Designing a minibinder for a RinA family phage activator

A tyrosine set among lysines and arginines marks the helical site studied here. It belongs to a RinA family phage transcriptional activator from Bacillota, possibly just one domain of that protein. All structures and changes in binding below come from computation, not experiment.

The target sequence: MNYYKATEKFLYNYKPLKISIKNMESELEELEPIGVSAINYENEKTGITYKINKIVENEAIDLISKKELLKDRIEKTKRLVNRIERALETLNDSERKIIEKRYFEAKQWWQIAHAVRYSEFWCREIRKQAVNKIAVSLFGVDVLENDVVAN

The starting binder, 63 residues long: QSVEALIESADPTAAWIGRQFAHGPGAKALREELAEESGEEESEEEEEEDLIDFLRLLFKLLQ

The predicted pose of the binder on its target:
């Protein structure tokens, strides 16, 4: 489909995704519970005690489920970030620098041109080539059989 | 969104990640980039179609 636009979405969101991982890892650490150990009450009273223990057990089950969801989010988000990082390794130095300045640092084209000592036009052409290389790295042969050029 | 509903049913984590792309700061930056490059903004139908394409690709990458 539109692999070029999809690749740009991945690039613009690379830093937010890395920050999201750090935030989720901190959240996971904050969920380390004292509630599970609290389930070990020795109350053998009928009726009310059973209902209280069931509520505490349900809260522990909910916490475990929340931790597993969070772990899955971290793992899949890391997998995506790693794929982007591996794709960036296919770039030469000029391509890498232009991608980093444009998509990760939000620099304007005149700033990028000064930094790499190319015209703004040539920086945009190099950026297009770099995005196409990243798209091929992310999506493989399907990109080569479809139009990758920005529509 | 029927595509988002289908992805949510099959892989809730992938759907959650897709929502970060749809509503995050990168989505705003991309819209500004496309307007700058073309001189014309995409219609709402084109943006929705591009988002659906993106979600399909994201789901494939996370398999």
């Amino acid at each position: 489909m539109n692999y070029y636009k999809a690749t740009e979405k991945f690039l613009y969101n690379y830093k937010p995704l890395k920050i999201s991982i750090k935030n989720m890892e901190s959240e996971l650490e904050e969920l380390e519970p004292i509630g599970v150990s609290a389930i070990n009450y020795e109350n053998e009273k009928t009726g009310i005690t059973y209902k209280i223990n069931k509520i505490v057990e349900n809260e522990a089950i909910d916490l475990i489920s929340k931790k597993e969801l969070l772990k899955d989010r971290i793992e899949k988000t890391k997998r995506l970030v790693n794929r982007i990082e591996r794709a960036l390794e296919t770039l030469n130095d000029s391509e890498r620098k232009i991608i980093e300045k444009r998509y990760f640092e939000a620099k304007q084209w005149w700033q990028i041109a000064h930094a790499v000592r190319y015209s703004e036009f040539w920086c945009r052409e190099i950026r297009k080539q770099a995005v196409n290389k990243i798209a091929v790295s992310l999506f493989g042969v399907d990109v080569l059989e479809n139009d990758v050029v920005a529509n | 969104q029927s595509v988002e509903a289908l992805i949510e049913s099959a892989d809730p984590t992938a759907a959650w990640i897709g929502r970060q792309f749809a509503h995050g700061p990168g989505a705003k930056a991309l819209r500004e980039e496309l307007a700058e490059e073309s001189g014309e903004e995409e219609s709402e139908e084109e943006e929705e179609e591009d988002l659906i394409d993106f979600l399909r690709l994201l789901f494939k990458l996370l398999q």

That tyrosine is the target's Y12, and the binder's third helix lies against it. Every swap is made in the binder, and each mutant is built on and compared with the running best.

1. What does T13A do in the second helix? Computed binding goes up, and this becomes the running best. Threonine hydrogen-bonds to the target's D72 and touches R73 and K76; alanine only rests against D72 and R73. Binder P12 and I17 now reach the target's L69 and T77, respectively. Threonine branches close to the backbone, which suits helices poorly, so removing it may be worth the lost bond.

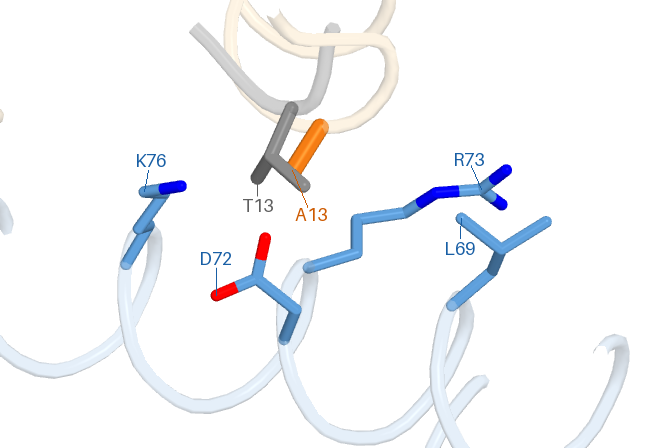
T13A beside target L69, D72, R73 and K76, with the old side chain gray, the new one orange and the target's residues blue. Throughout, dashed lines are the polar contacts of just the one model drawn; the description keeps to bonds found in a majority of the models.

2. How do D11Y and Q63Y in loops fare with A27L in the third helix? The mutant ranks worse and is dropped. Y11 gives up aspartate's salt bridge to the target's K76 and finds no lasting partner, although Y63 now leans on that lysine. L27, like alanine, only grazes the target's N13. The lost charge pair may matter, but no swap is tested alone.

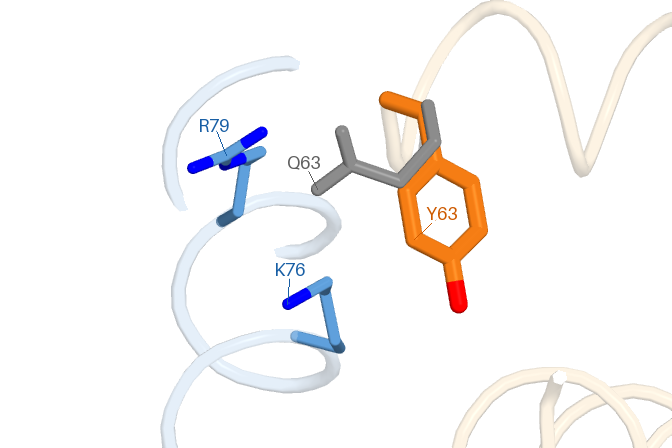
Q63Y with target K76 and R79.

3. What about a longer side chain in the second helix, A13M? Predicted binding holds steady, so alanine stays. Methionine adds the target's K76 to the D72 and R73 contacts, but binder D11 loses its salt bridge, and P12 and I17 lose their recent gains. There seems to be room here, with no net reward for filling it.

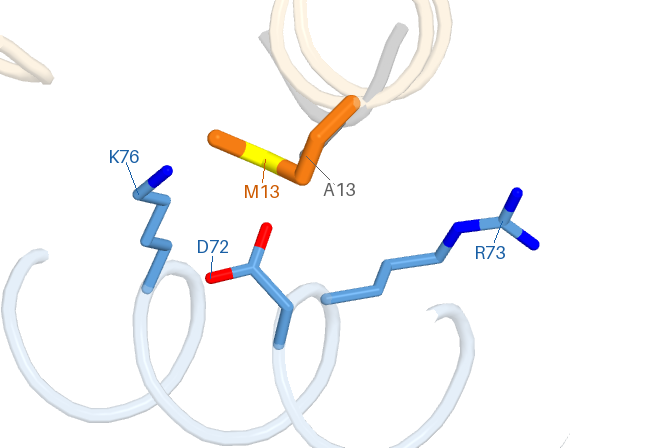
A13M with target D72, R73 and K76.

4. What follows from F54M in the fourth helix? It ranks about the same and is not kept. Methionine covers the target's A6, K9 and F10 just as phenylalanine does, suggesting that this patch does not need an aromatic partner.

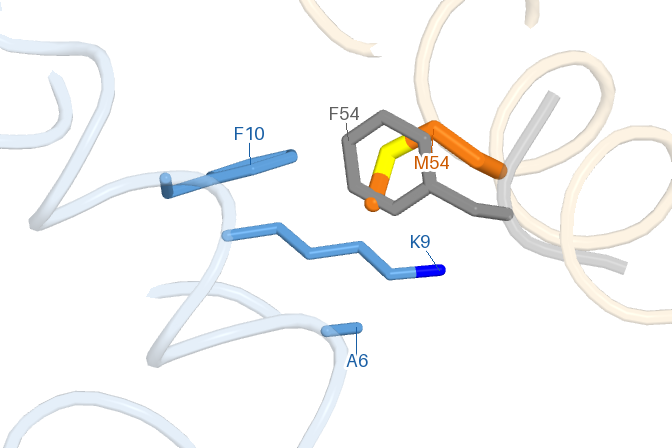
F54M with target A6, K9 and F10.

5. How does the loop swap E42S turn out? Computed binding is essentially unchanged, and glutamate stays. Serine loses the salt bridge to the target's K5 and makes no regular contact. Binder D50 also pairs with that lysine, which may make E42 dispensable.

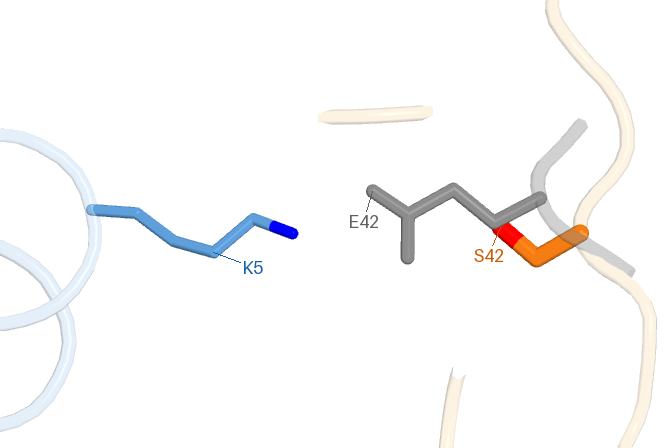
E42S with target K5.

6. What comes of L57I in the fourth helix? The mutant is a comparable predicted binder and is set aside. Isoleucine keeps leucine's contacts with the target's Y3 and F139 and adds M1. Either greasy shape appears to suit these rings.

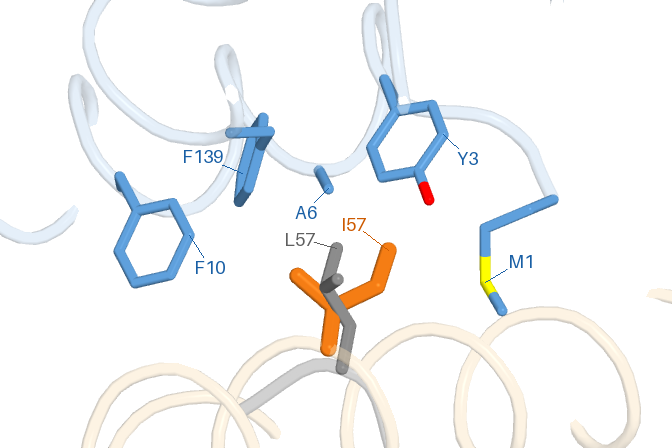
L57I with target M1, Y3, A6, F10 and F139.

7. And A29V in the third helix? The ranking hardly moves, so alanine remains. Both side chains lie against the target's Y12, and the extra bulk finds no new partner. Binder L34 slips off the target's K5, and binder E36 loses its salt bridge to R102.

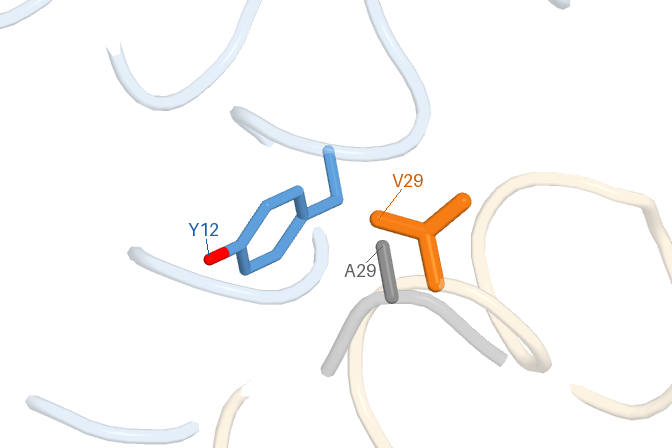
A29V with target Y12.

8. What happens with W16Q in the second helix plus F54V and L61I in the fourth? Predicted binding stays level, and none is kept. Q16 retains the target's R73 but loses M24, V54 keeps only K9, and I61 holds F10 while trading F139 for R83. The thinner contacts do not explain the even result.

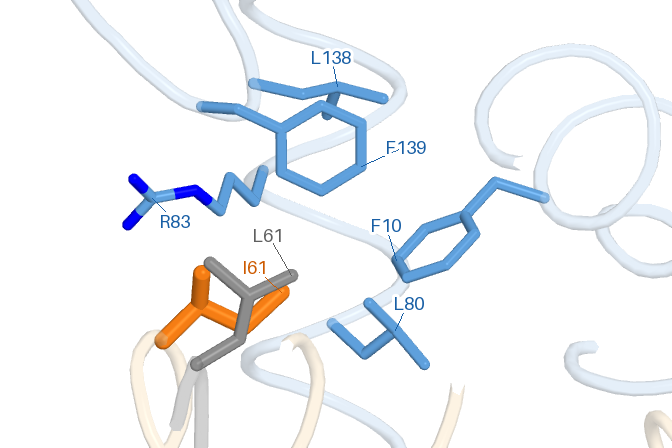
L61I with target F10, L80, R83, L138 and F139.

9. What is the effect of L30S in the third helix? It is predicted to boost binding greatly and becomes the running best. Leucine lies against the target's E8, K9 and Y12, while serine touches only Y12. Elsewhere, binder A13 reaches the target's K76, W16 reaches S20 and E37 pairs with R102, though the D11 salt bridge goes. Leucine may be too bulky for this charged spot, keeping the binder from settling.

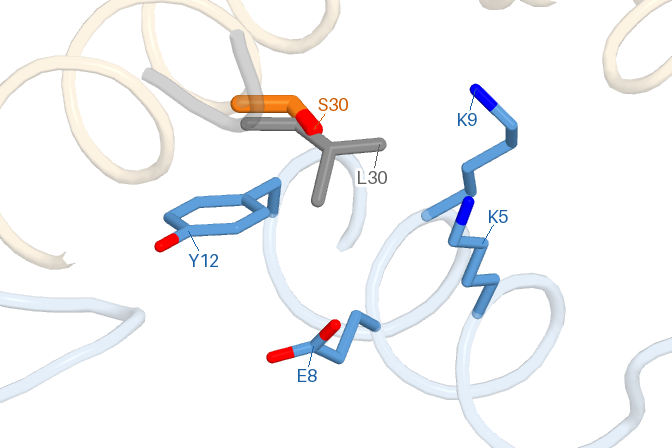
L30S with target K5, E8, K9 and Y12.

10. Where does L51Q in the fourth helix lead? Computed binding goes down, and leucine stays. Neither residue keeps up a contact with the target, yet the new contacts of binder A13, W16 and E37 disappear as others form. The effect is presumably indirect, perhaps because leucine supports the binder's own fold.

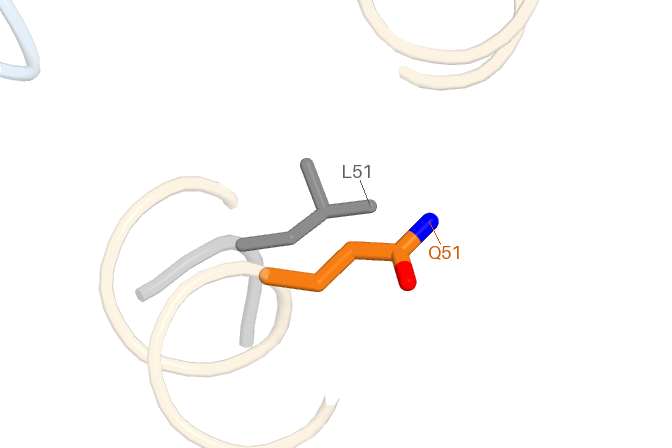
L51Q, with no target residue near enough to draw.

11. How do P12L and Q20N in the second helix combine with D50G in the fourth? The mutant is a far poorer predicted binder and is discarded. It cannot be placed reliably on the target, so its contacts are unknown. In the running best, P12 touches the target's L69, Q20 brushes N13 and L17, and D50 pairs with K5. Glycine removes that charge and may loosen the helix, but any of the swaps could be responsible.

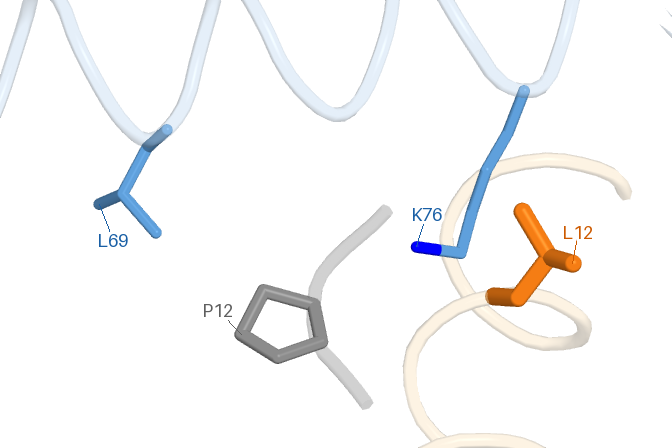
P12L, laid onto the earlier design's pose, with target L69 and K76.

12. What about P12V, E33K and L57R, spread over three helices? Together they are predicted to diminish binding sharply and are dropped. Again the placement is uncertain. Besides replacing the proline by the target's L69, the swaps put a positive charge where E33 pairs with the target's R102, and another where L57 meets M1, Y3 and F139. Repulsion and a buried charge are plausible but unseparated causes.

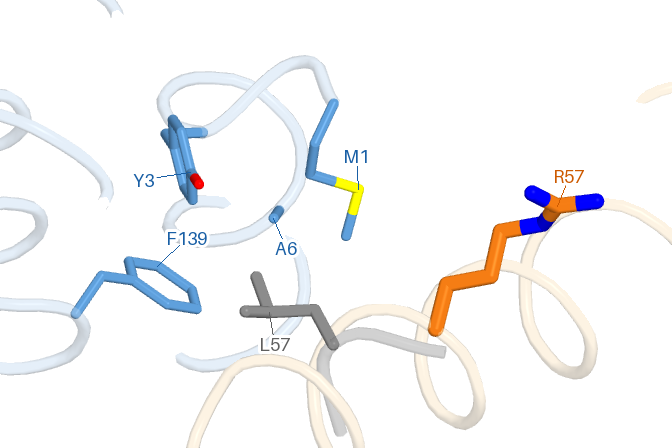
L57R with target M1, Y3, A6 and F139.

13. What results from L34F in the third helix with D53E and L61I in the fourth? The mutant is expected to be a stronger binder and becomes the running best. F34 rests on the target's K5, which leucine no longer reaches, and E53 keeps aspartate's contact with M1. I61 holds F139 while exchanging F10 for R83. A ring lying along the lysine's carbon chain could help, but the credit belongs to the set.

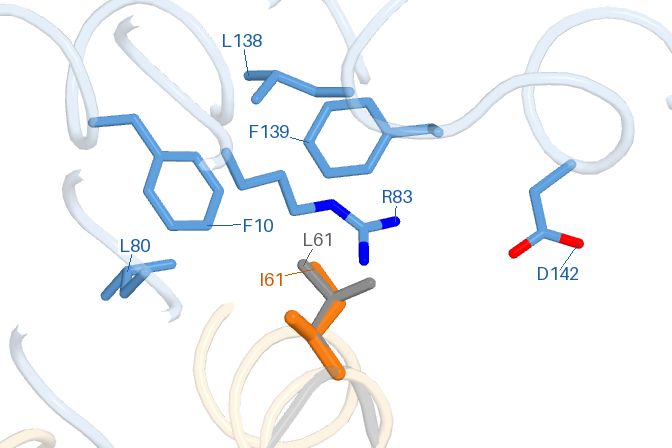
L61I with target F10, L80, R83, L138, F139 and D142.

14. What does S30A do in the third helix? Computed binding is much the same, so serine stays. Both residues touch the target's K9 and Y12. This suggests that serine's advantage over leucine comes from its small size rather than its hydroxyl.

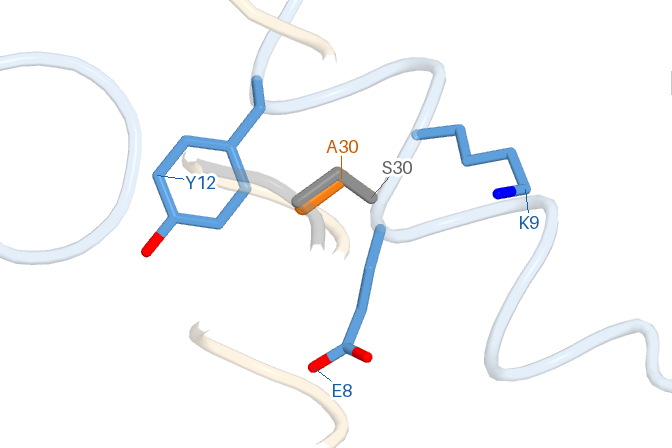
S30A with target E8, K9 and Y12.

15. How do Q20M, S30Q and F54L fare, each in a different helix? The mutant ranks far worse and is not kept. M20 makes firmer contact with the target's L17, and Q30 adds a hydrogen bond to K9. However, L54 leaves the target's A6, K9 and F10 for M1, and binder E33 no longer lies against Y12. Renewed crowding at position 30 would fit the leucine result, though the shift at 54 may also count.

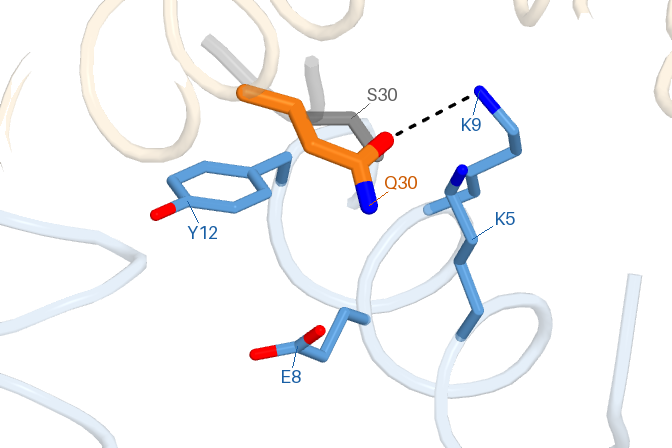
S30Q with target K5, E8, K9 and Y12.

16. What comes of A13N in the second helix? Predicted binding neither rises nor falls appreciably, and alanine stays. Where alanine simply touches the target's D72, R73 and K76, asparagine hydrogen-bonds to D72, R73 and the backbone of L69. Binder P12, W16 and I17 lose contacts, possibly offsetting those bonds.

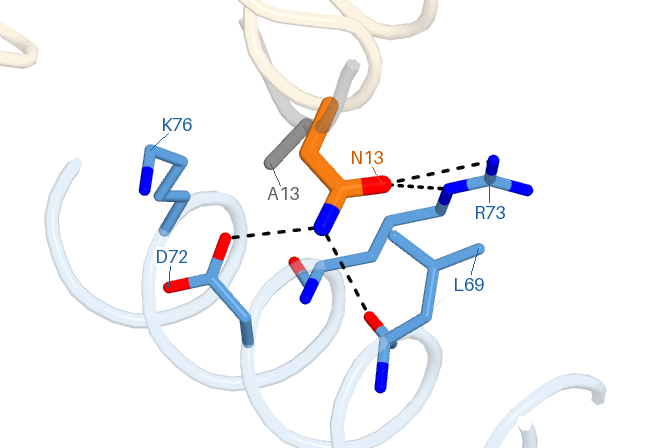
A13N with target L69, D72, R73 and K76.

17. What happens with E33N in the third helix plus E53S and F54M in the fourth? The mutant is expected to be a weaker binder and is set aside. N33 hydrogen-bonds to the target's E8, Y12 and R102, but lacks glutamate's salt bridges to R102 and R127 and its contact with Y103. S53 and M54 keep their predecessors' partners. Since F54M alone is neutral in an earlier design, the lost charges are the likelier cause, especially at 33.

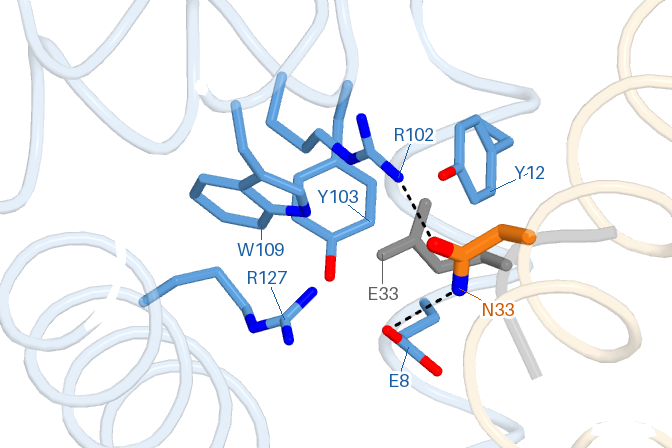
E33N with target E8, Y12, R102, Y103, W109 and R127.

The overall best is mutant 13, which carries T13A, L30S, L34F, D53E and L61I. It is a far better predicted binder than the start, and its interface is modelled with confidence.

Its sequence: QSVEALIESADPAAAWIGRQFAHGPGAKASREEFAEESGEEESEEEEEEDLIEFLRLLFKILQ

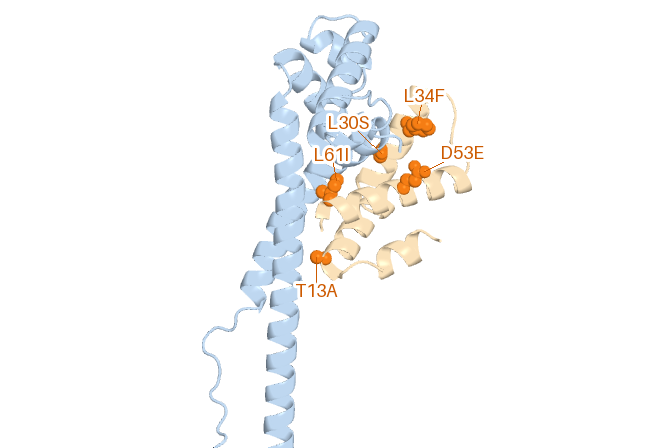
The final complex, with the target pale blue, the binder pale orange and the side chains that differ from the start as orange spheres.

So what does this target want from a binder? The predictions favor a small residue, serine or alanine, at binder position 30, facing the target's K9 and Y12. At 13 they favor alanine over threonine, with methionine and asparagine offering nothing further.

The modelled interface also rests on nonpolar side chains. Binder F21, F54 and L58 surround the target's F10, L57 and I61 meet F139, and F34 lies on K5. Methionine serves equally at 54, as does isoleucine at 57. Acidic residues complement the basic surface: binder E33, E36 and E37 face the target's R102, R124 and R127, and D50 faces K5 and K9.

The predictions argue against bulk at 30 and against glutamine in place of L51. More tentatively, since these swaps come only in combinations, they discourage removing the charge at 33 or 50, putting arginine at 57 and replacing P12.